The target is a CMP/dCMP-type deaminase domain-containing protein from Pirellulaceae, or possibly one domain of it.

Target sequence: MKVENAEWRMKFAIQAAEIGIALGQSPFGAAIFSENGDALAIVHNRVKSDIDPSGHAEVIAIRTACAKLGQTSLAGCELVSTCEPCPMCASAIVFSGIRSVVFGASVQDAKRAGFDQLQLPATLIFDECPEMFQLRGGILVNQCVQLFERNS

Starting minibinder: DEEEEEEALMYIAKMFHYYRKLRDEGGNGTDFEEIVKYFDESEREKVKKYFDAFLEFIKKVFEQ

A model of the two together, with the target as the first chain:
């Protein structure tokens, strides 16, 4: 039985977000998988717990994966985020060398739920990169949007 | 314990990766000894600790 990688990878990002919600964090999760498919990071937003306004799930995931590999490049890896990366996170993704990105909820979904961040689509940043990005949105979108309803 | 929940997720994801490889190769991806071969010996106790949770993850996957 074949299972679509994006859906299973998103389930892990969603579970990370749920852990963060239980800890009082904003409802965002991210994961990074190596080129050969091994998990390098499965993390949640840590803005509140780390007292770090840049501590979005995607940034934490990049830091975690780089630390595990002992290098600054994540070329060949895939990043999965429960929500479309904001411009800060999209830029961090570009600098990390990641060129495969999957997300669930859009920036519009987050805005409707009261998470009024920068309302720029991730493509505005990724399209400035000379290398081609593989970008897929809407993966398990209903489950990703439900995370916003569970935010306490 | 929140650190334990995060650790469990990482091990379950790693075991799921090797489960898929074993299935593609005709092996038994739900057998502990087949899965644990992909990990360092130093990780054997943690793989053992989270193996039942991994099996529950697999079961839920096939029930959907």

Every structure and outcome here is a computed prediction, with nothing measured in the lab.

## Design 1: E2L+F16W

Both replacements are in the binder's first helix, where E2 rests against target L23 and F16 against target W8. Predicted binding is essentially unchanged, and the starting sequence remains the working design. L2 touches target A22 as well as L23, and W16 still meets target W8. Both sites appear to tolerate these hydrophobic side chains, with no net gain.

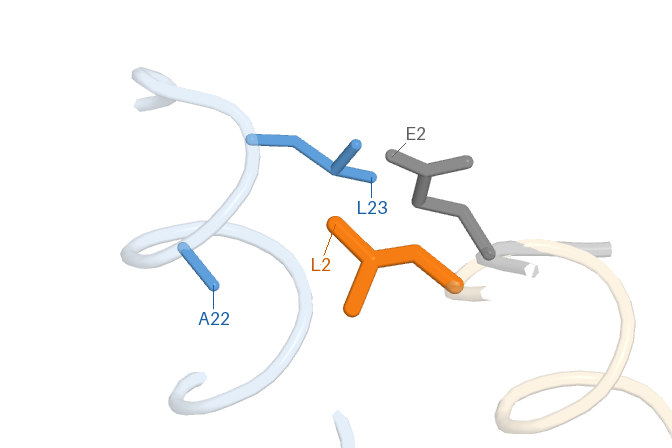
E2L beside target A22 and L23, with the old side chain gray, the new one orange and target residues blue. Only one of the repeated predictions is pictured each time, with dashes for its possible hydrogen bonds; the text follows the consensus of the predictions, so the two can differ.

## Design 2: H17L+R20E

Binder H17 hydrogen-bonds to the backbone of target N36 and touches G37, while binder R20 hydrogen-bonds to target N5. The variant underperforms badly in silico and is dropped. The model cannot place it reliably, so its contacts are unknown. Leucine has no side-chain donor for the backbone bond, and glutamate reverses the charge at position 20; either could be responsible.

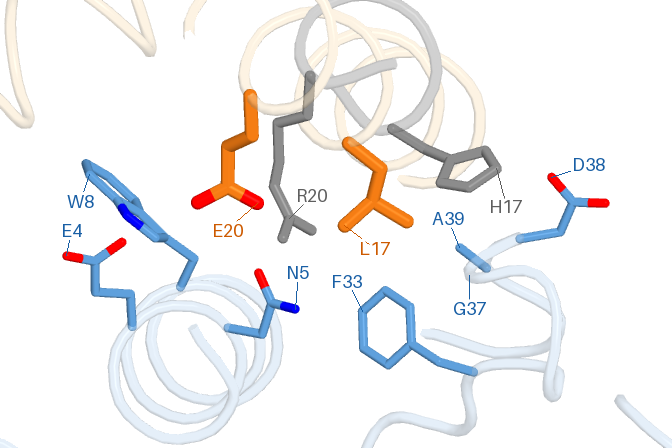
H17L+R20E near target N5, W8, G37 and D38.

## Design 3: F16L+R20K

Binder F16 lies against target W8, and binder R20 bonds to target N5. Predicted affinity falls, so neither replacement is kept. No dependable arrangement emerges. Leucine may cover the target tryptophan less well than an aromatic ring does, though lysine's shorter reach could also matter.

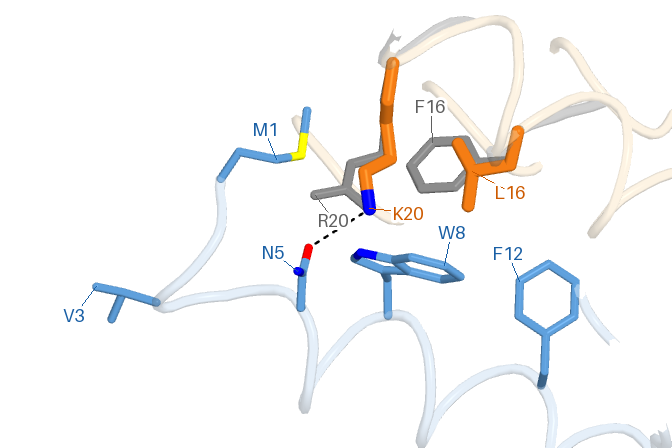
F16L+R20K with target N5, W8 and F12.

## Design 4: L9F+R20L+R23K

In the first helix, L9 nestles among target Q15, A16, I19 and I42, R20 bonds to target N5, and R23 has no lasting partner. This variant is less likely to bind, by the model, and is set aside. Its position on the target is uncertain. Phenylalanine may crowd the site that leucine fills, but the other replacements cannot be cleared.

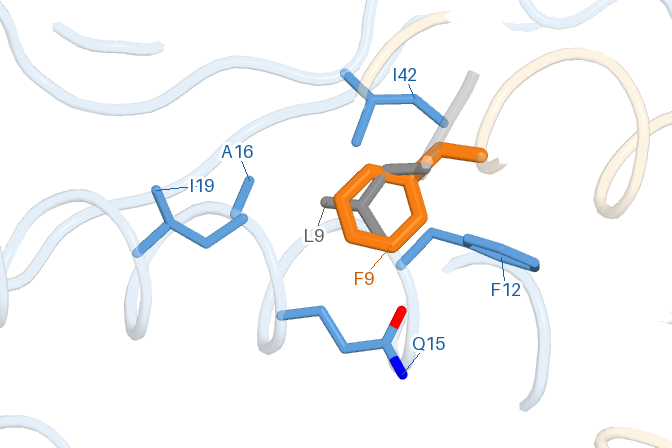
L9F among target Q15, A16, I19 and I42.

## Design 5: M10V+R23W

Binder M10 stretches across target A39, L40, A41 and I42, and binder R23 makes no regular contact. Predicted binding stays about level, leaving the working design as it is. V10 reaches only target I42, W23 grazes target M1, and binder Y19 now lies against M1. Either methionine's full reach is dispensable or the new contacts make up for it.

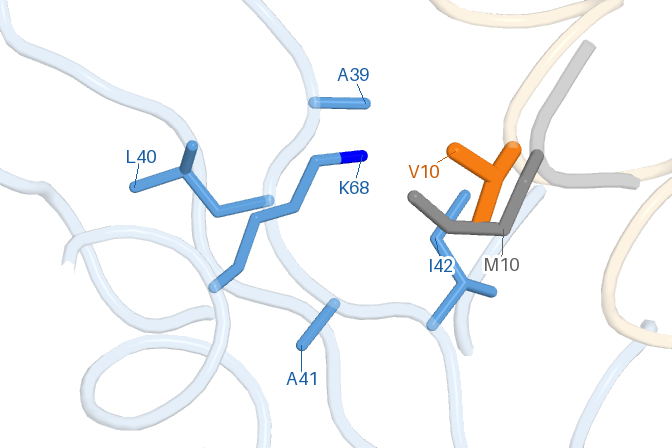
M10V beside target A39, L40, A41 and I42.

## Design 6: A13F+K14V

Binder A13 sits against target F12. Its neighbor K14 forms a salt bridge with target D38 and a hydrogen bond to the backbone of target A39. The pair is predicted to destabilize the complex severely and is discarded. The model finds no convincing placement. A large ring may not fit where alanine sat, and valine both lacks lysine's polar tip and is a poorer helix former.

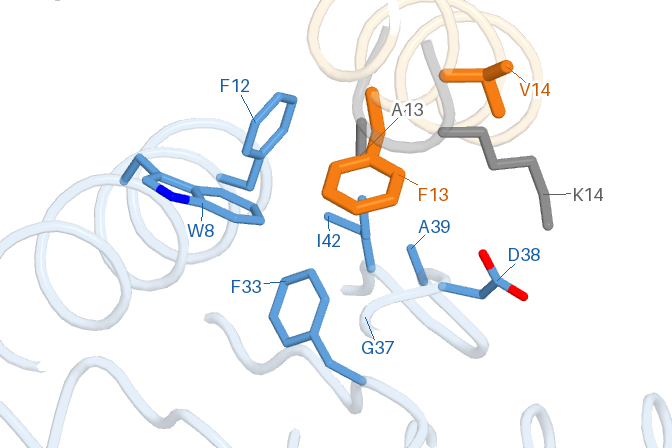
A13F+K14V near target F12, D38 and A39.

## Design 7: H17K+R20Q

Binder H17 meets the target loop at N36 and G37, and binder R20 bonds to target N5. The variant outperforms the starting sequence in silico and becomes the working design.

K17 keeps the hydrogen bond to the target N36 backbone and adds a salt bridge with target D38, while Q20 settles against target W8. Binder K14 loses its links to target D38 and A39, which suggests they are replaceable. Lysine's long, positively charged side chain plausibly suits this acidic loop, though Q20 may share the credit.

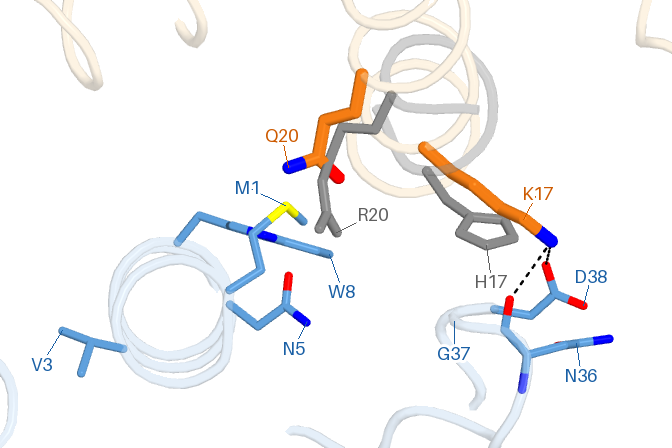
H17K+R20Q with target N5, W8, N36 and D38.

## Design 8: D52N+F62L

These replacements are in the binder's third helix, where neither D52 nor F62 touches the target consistently. Predicted binding is improved, and both join the working design. N52 stays clear of the target and L62 only brushes target M1, so the contacts do not explain the gain.

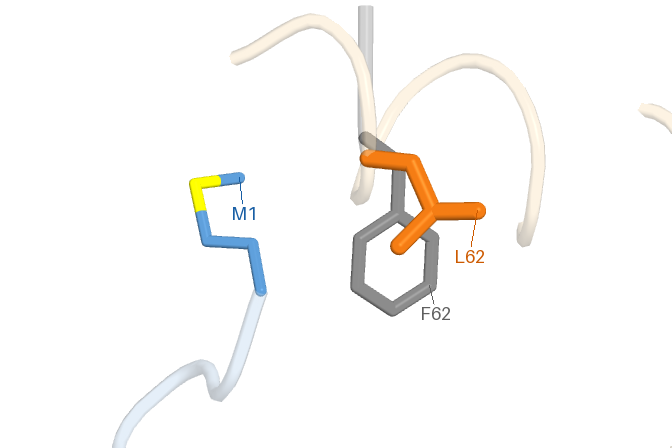
F62L near target M1.

## Design 9: L9F+M10L+K17R

Binder L9 contacts target Q15, A16, I19 and I42, M10 spans the target strand around A41, and K17 holds target N36, G37 and D38. Predicted affinity falls steeply, and the working design stands.

F9 and R17 keep their predecessors' partners, but L10 no longer reaches target I42, and binder E2 loses a hydrogen bond it makes to target H44 in the working design. Extra bulk at position 9 may shift the helix, although the replacements cannot be judged separately.

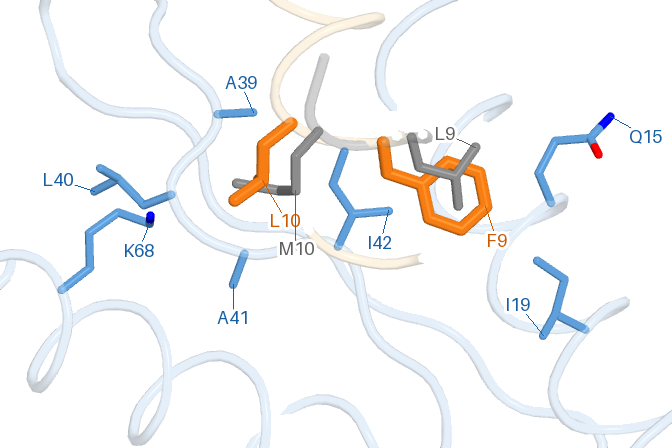
L9F+M10L with target Q15, I19 and A39 through I42.

## Design 10: M10F+Q20F

Binder M10 covers target A39 through I42, and binder Q20 leans on target W8. The model rates this variant much less likely to bind, so it goes no further. F20 still touches target W8, but F10 leaves the strand for target K68. A rigid ring may not fit where flexible methionine does. Valine, which kept hold of target I42, was tolerated in design 5.

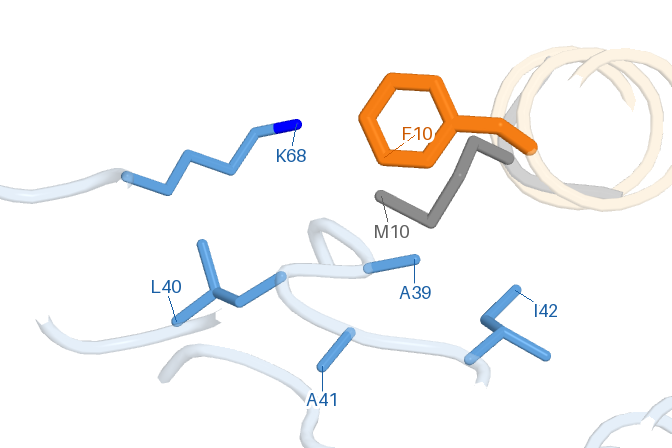
M10F with target A39 through I42 and K68.

## Design 11: E2A+M10N

In the working design, E2 touches target L23, hydrogen-bonds to H44 and forms a salt bridge with R46, while binder M10 lies along the target strand. Predicted binding is sharply reduced, and the pair is dropped. No trustworthy structure results. Polar asparagine seems a poor match for the largely nonpolar strand surface. It is the likelier culprit, since design 1 gave up the glutamate without harm.

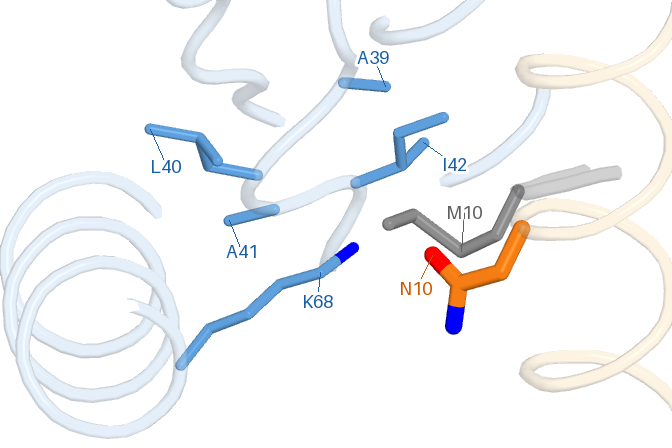
M10N beside target A39 through I42 and K68.

## Design 12: E2R+F57L

Binder E2 engages target L23, H44 and R46, and F57 in the third helix rests on target K11, F12 and Q15. The replacements are predicted to destabilize the complex greatly and are not kept.

R2 still touches target L23, H44 and R46, but now brings a positive charge close to that of R46. L57 contacts target W8 and F12, losing K11 and Q15. Charge repulsion and the missing aromatic ring could both contribute.

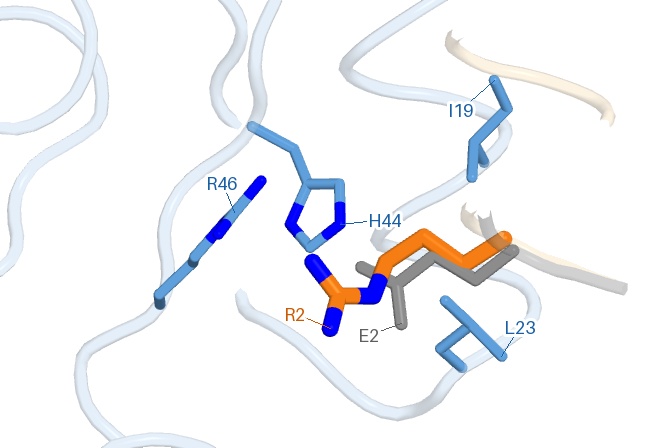
E2R with target L23, H44 and R46.

## Design 13: E5R+L9V

Binder E5 flanks target I19, and binder L9 sits between target Q15, A16, I19 and I42. The variant underperforms the working design by a wide margin in silico and is abandoned. Its docking is too uncertain to read. Short, beta-branched valine may underfill the leucine site and weaken the helix, though the charge reversal at position 5 may also count.

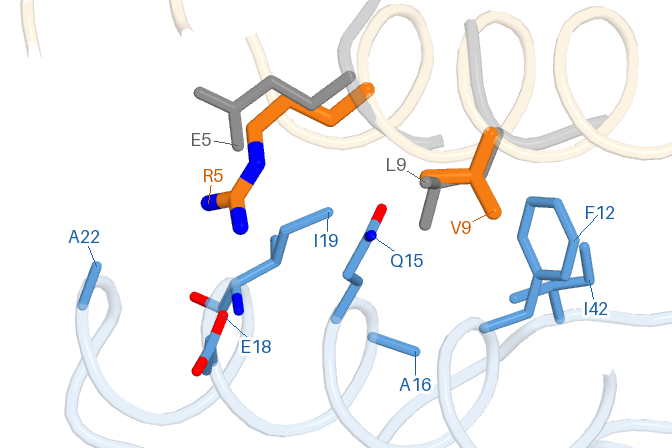
E5R+L9V laid onto the earlier design's pose, near target Q15, A16, I19 and I42.

## Design 14: L9F+Q64I

Binder L9 occupies its site beside target I19 and I42, while the terminal Q64 only skims target E7. Predicted affinity drops heavily, so the working design is retained.

F9 keeps leucine's partners, I64 has no stable contact, and binder E2 again loses its bond to target H44. Because Q64 was scarcely engaged, and every variant carrying L9F has done worse, the ring is the likely cause. Touching the same residues need not mean fitting them equally well.

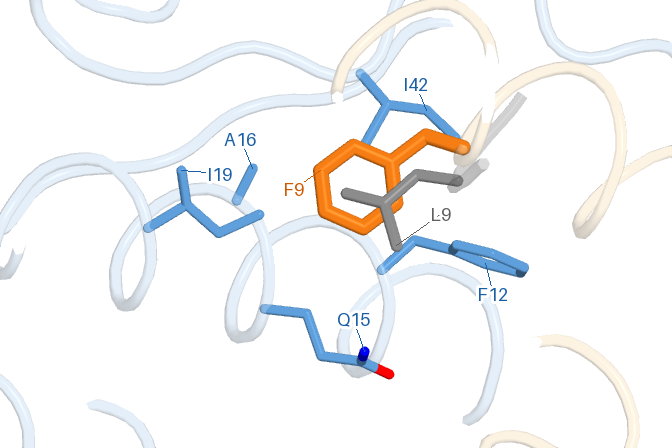
L9F with target F12, Q15, A16, I19 and I42.

## Design 15: F16L+Q20E

Binder F16 and Q20, a helical turn apart, both lie against target W8. Predicted binding is greatly reduced, and neither replacement is adopted. L16 touches target W8 and F12, and E20 hydrogen-bonds to W8, while binder F57 loses target Q15. The new bond evidently does not compensate. F16L and glutamate at position 20 have each appeared in an earlier weaker variant, so both remain suspect.

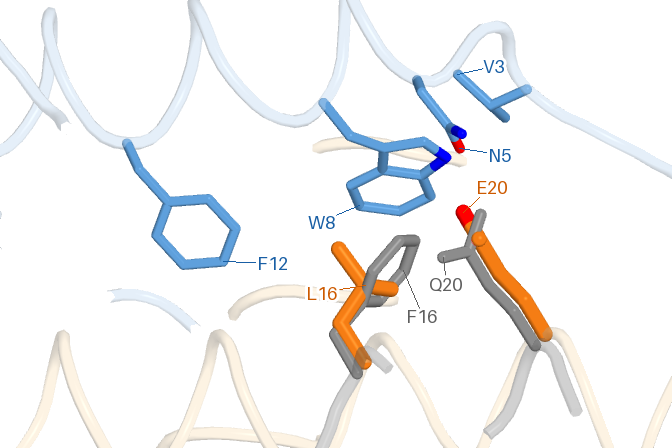
F16L+Q20E with target N5, W8 and F12.

## Design 16: I12M+A13P+K17H

Binder I12 and A13 both contact target F12, and binder K17 holds the target loop from N36 to D38. By the model, the variant is far less likely to bind, and it is discarded.

M12 stays on target F12, and P13 touches target F12, F33, A39 and I42. However, H17 has no persistent contact, and binder E2 loses its polar links to target H44 and R46. Proline lacks the backbone hydrogen a helix needs and may distort this one, compounding the loss of the loop contacts.

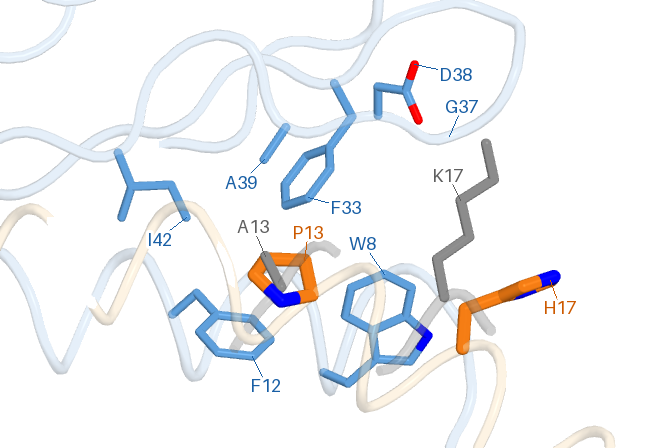
A13P+K17H near target F12, F33, G37 and D38.

## Design 17: E2S+I12F

Binder E2 contacts target L23, H44 and R46, and binder I12 lies against target F12. Predicted affinity rises, and this becomes the working design.

S2 retains only target L23, so glutamate's polar bonds appear dispensable. The binder's new F12 meets the target's F12, ring against ring. In the third helix, the backbones of V61 and L62 gain hydrogen bonds to target K11, while F57 loses contact with it. Binder K14 also comes near the like-charged target K68. Better aromatic packing and a resettled third helix may explain the gain, but neither replacement is tested alone.

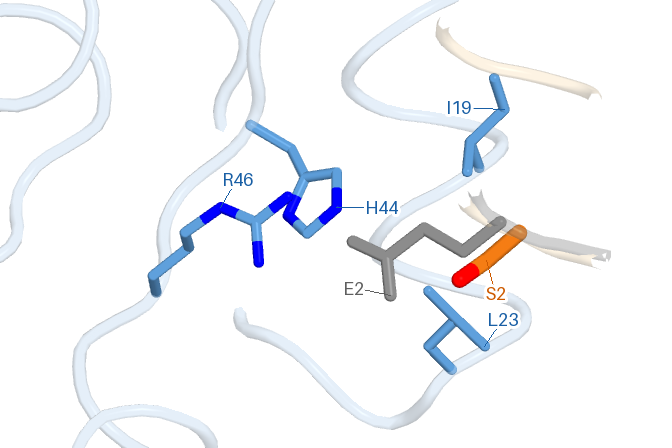
E2S with target L23, H44 and R46.

## Design 18: F16W+G29P+E43K

Binder F16 now touches both target W8 and F12. Neither G29, in a binder loop, nor E43, in the third helix, has a regular target partner. The trio is predicted to stabilize the complex and is carried into the working design.

W16 keeps both aromatic partners, while P29 and K43 stay off the interface. The backbone of binder Q64 gains a hydrogen bond to target K11, and binder K14 is no longer close to target K68. F16W brought no gain alongside E2L in design 1, so the benefit may depend on the changed surroundings or come from the distant replacements, perhaps through proline stiffening the loop.

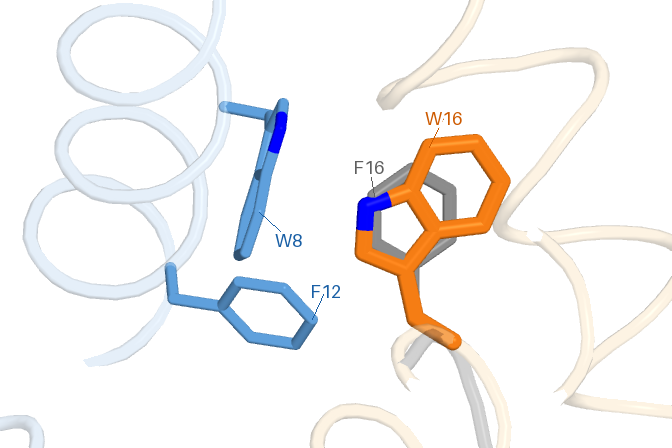
F16W with target W8 and F12.

## Design 19: F57I+L62S

Binder F57 rests on target F12 and Q15. Binder L62 touches target K11 and F12, and its backbone hydrogen-bonds to K11. The variant falls far behind in predicted binding, and the working design is unchanged.

I57 shifts to target W8, as do binder I58 and V61, while S62 only grazes target M1. V61 loses target Q15, and the backbone bonds to target K11 disappear. Binder K17 regains target G37. The larger hydrophobic side chains probably hold the third helix in position for those backbone bonds.

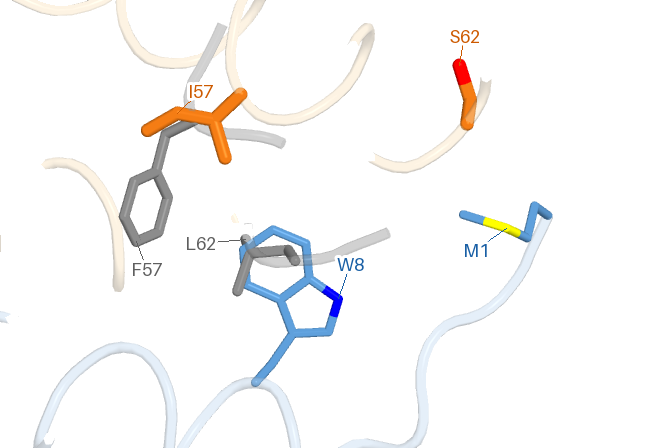
F57I+L62S near target M1 and W8, with the old binder laid onto the new pose.

## Final design and what the predictions favor

Design 18 is the best overall. It carries E2S+I12F+F16W+H17K+R20Q+G29P+E43K+D52N+F62L and far outperforms the start in silico, with a confidently modelled interface.

Final sequence: DSEEEEEALMYFAKMWKYYQKLRDEGGNPTDFEEIVKYFDESKREKVKKYFNAFLEFIKKVLEQ

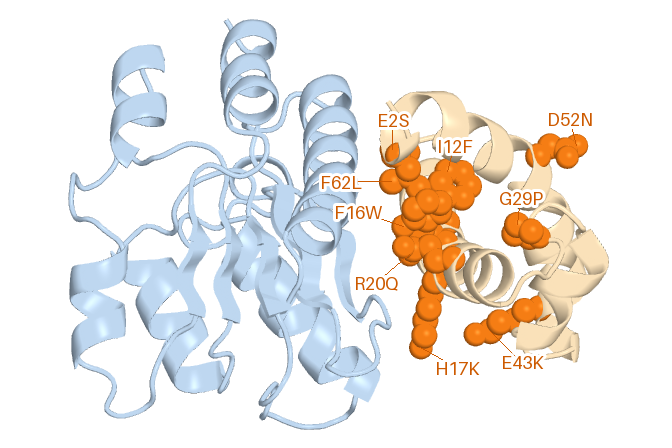
The whole final complex, with the target pale blue, the binder pale orange and side chains that differ from the start as orange spheres.

The predictions favor a hydrophobic face on the binder's first helix. Leucine at position 9 fits among target Q15, A16, I19 and I42, and methionine at 10 follows target A39 through I42, with valine apparently tolerated. Aromatic residues at 12 and 16 and a small alanine at 13 surround target F12, with position 16 also covering target W8. From the third helix, F57, V61 and L62 complete the packing and present the binder's terminal backbone to target K11.

At the polar edges, they favor lysine at binder position 17 for target N36 and D38. Binder E5 and E6 flank target I19, with E6 also bonding to target H44 and R46, while position 2 can be a small serine. Glutamine is the preferred residue at 20, although it has no firm contact in the final model.

Because replacements were tested together, the cautions are inferences. The predictions argue against phenylalanine or valine at binder position 9, phenylalanine or asparagine at 10, bulk or proline at 13, losing the ring at 16 or 57, glutamate at 20, serine at 62, and a positive charge facing target R46.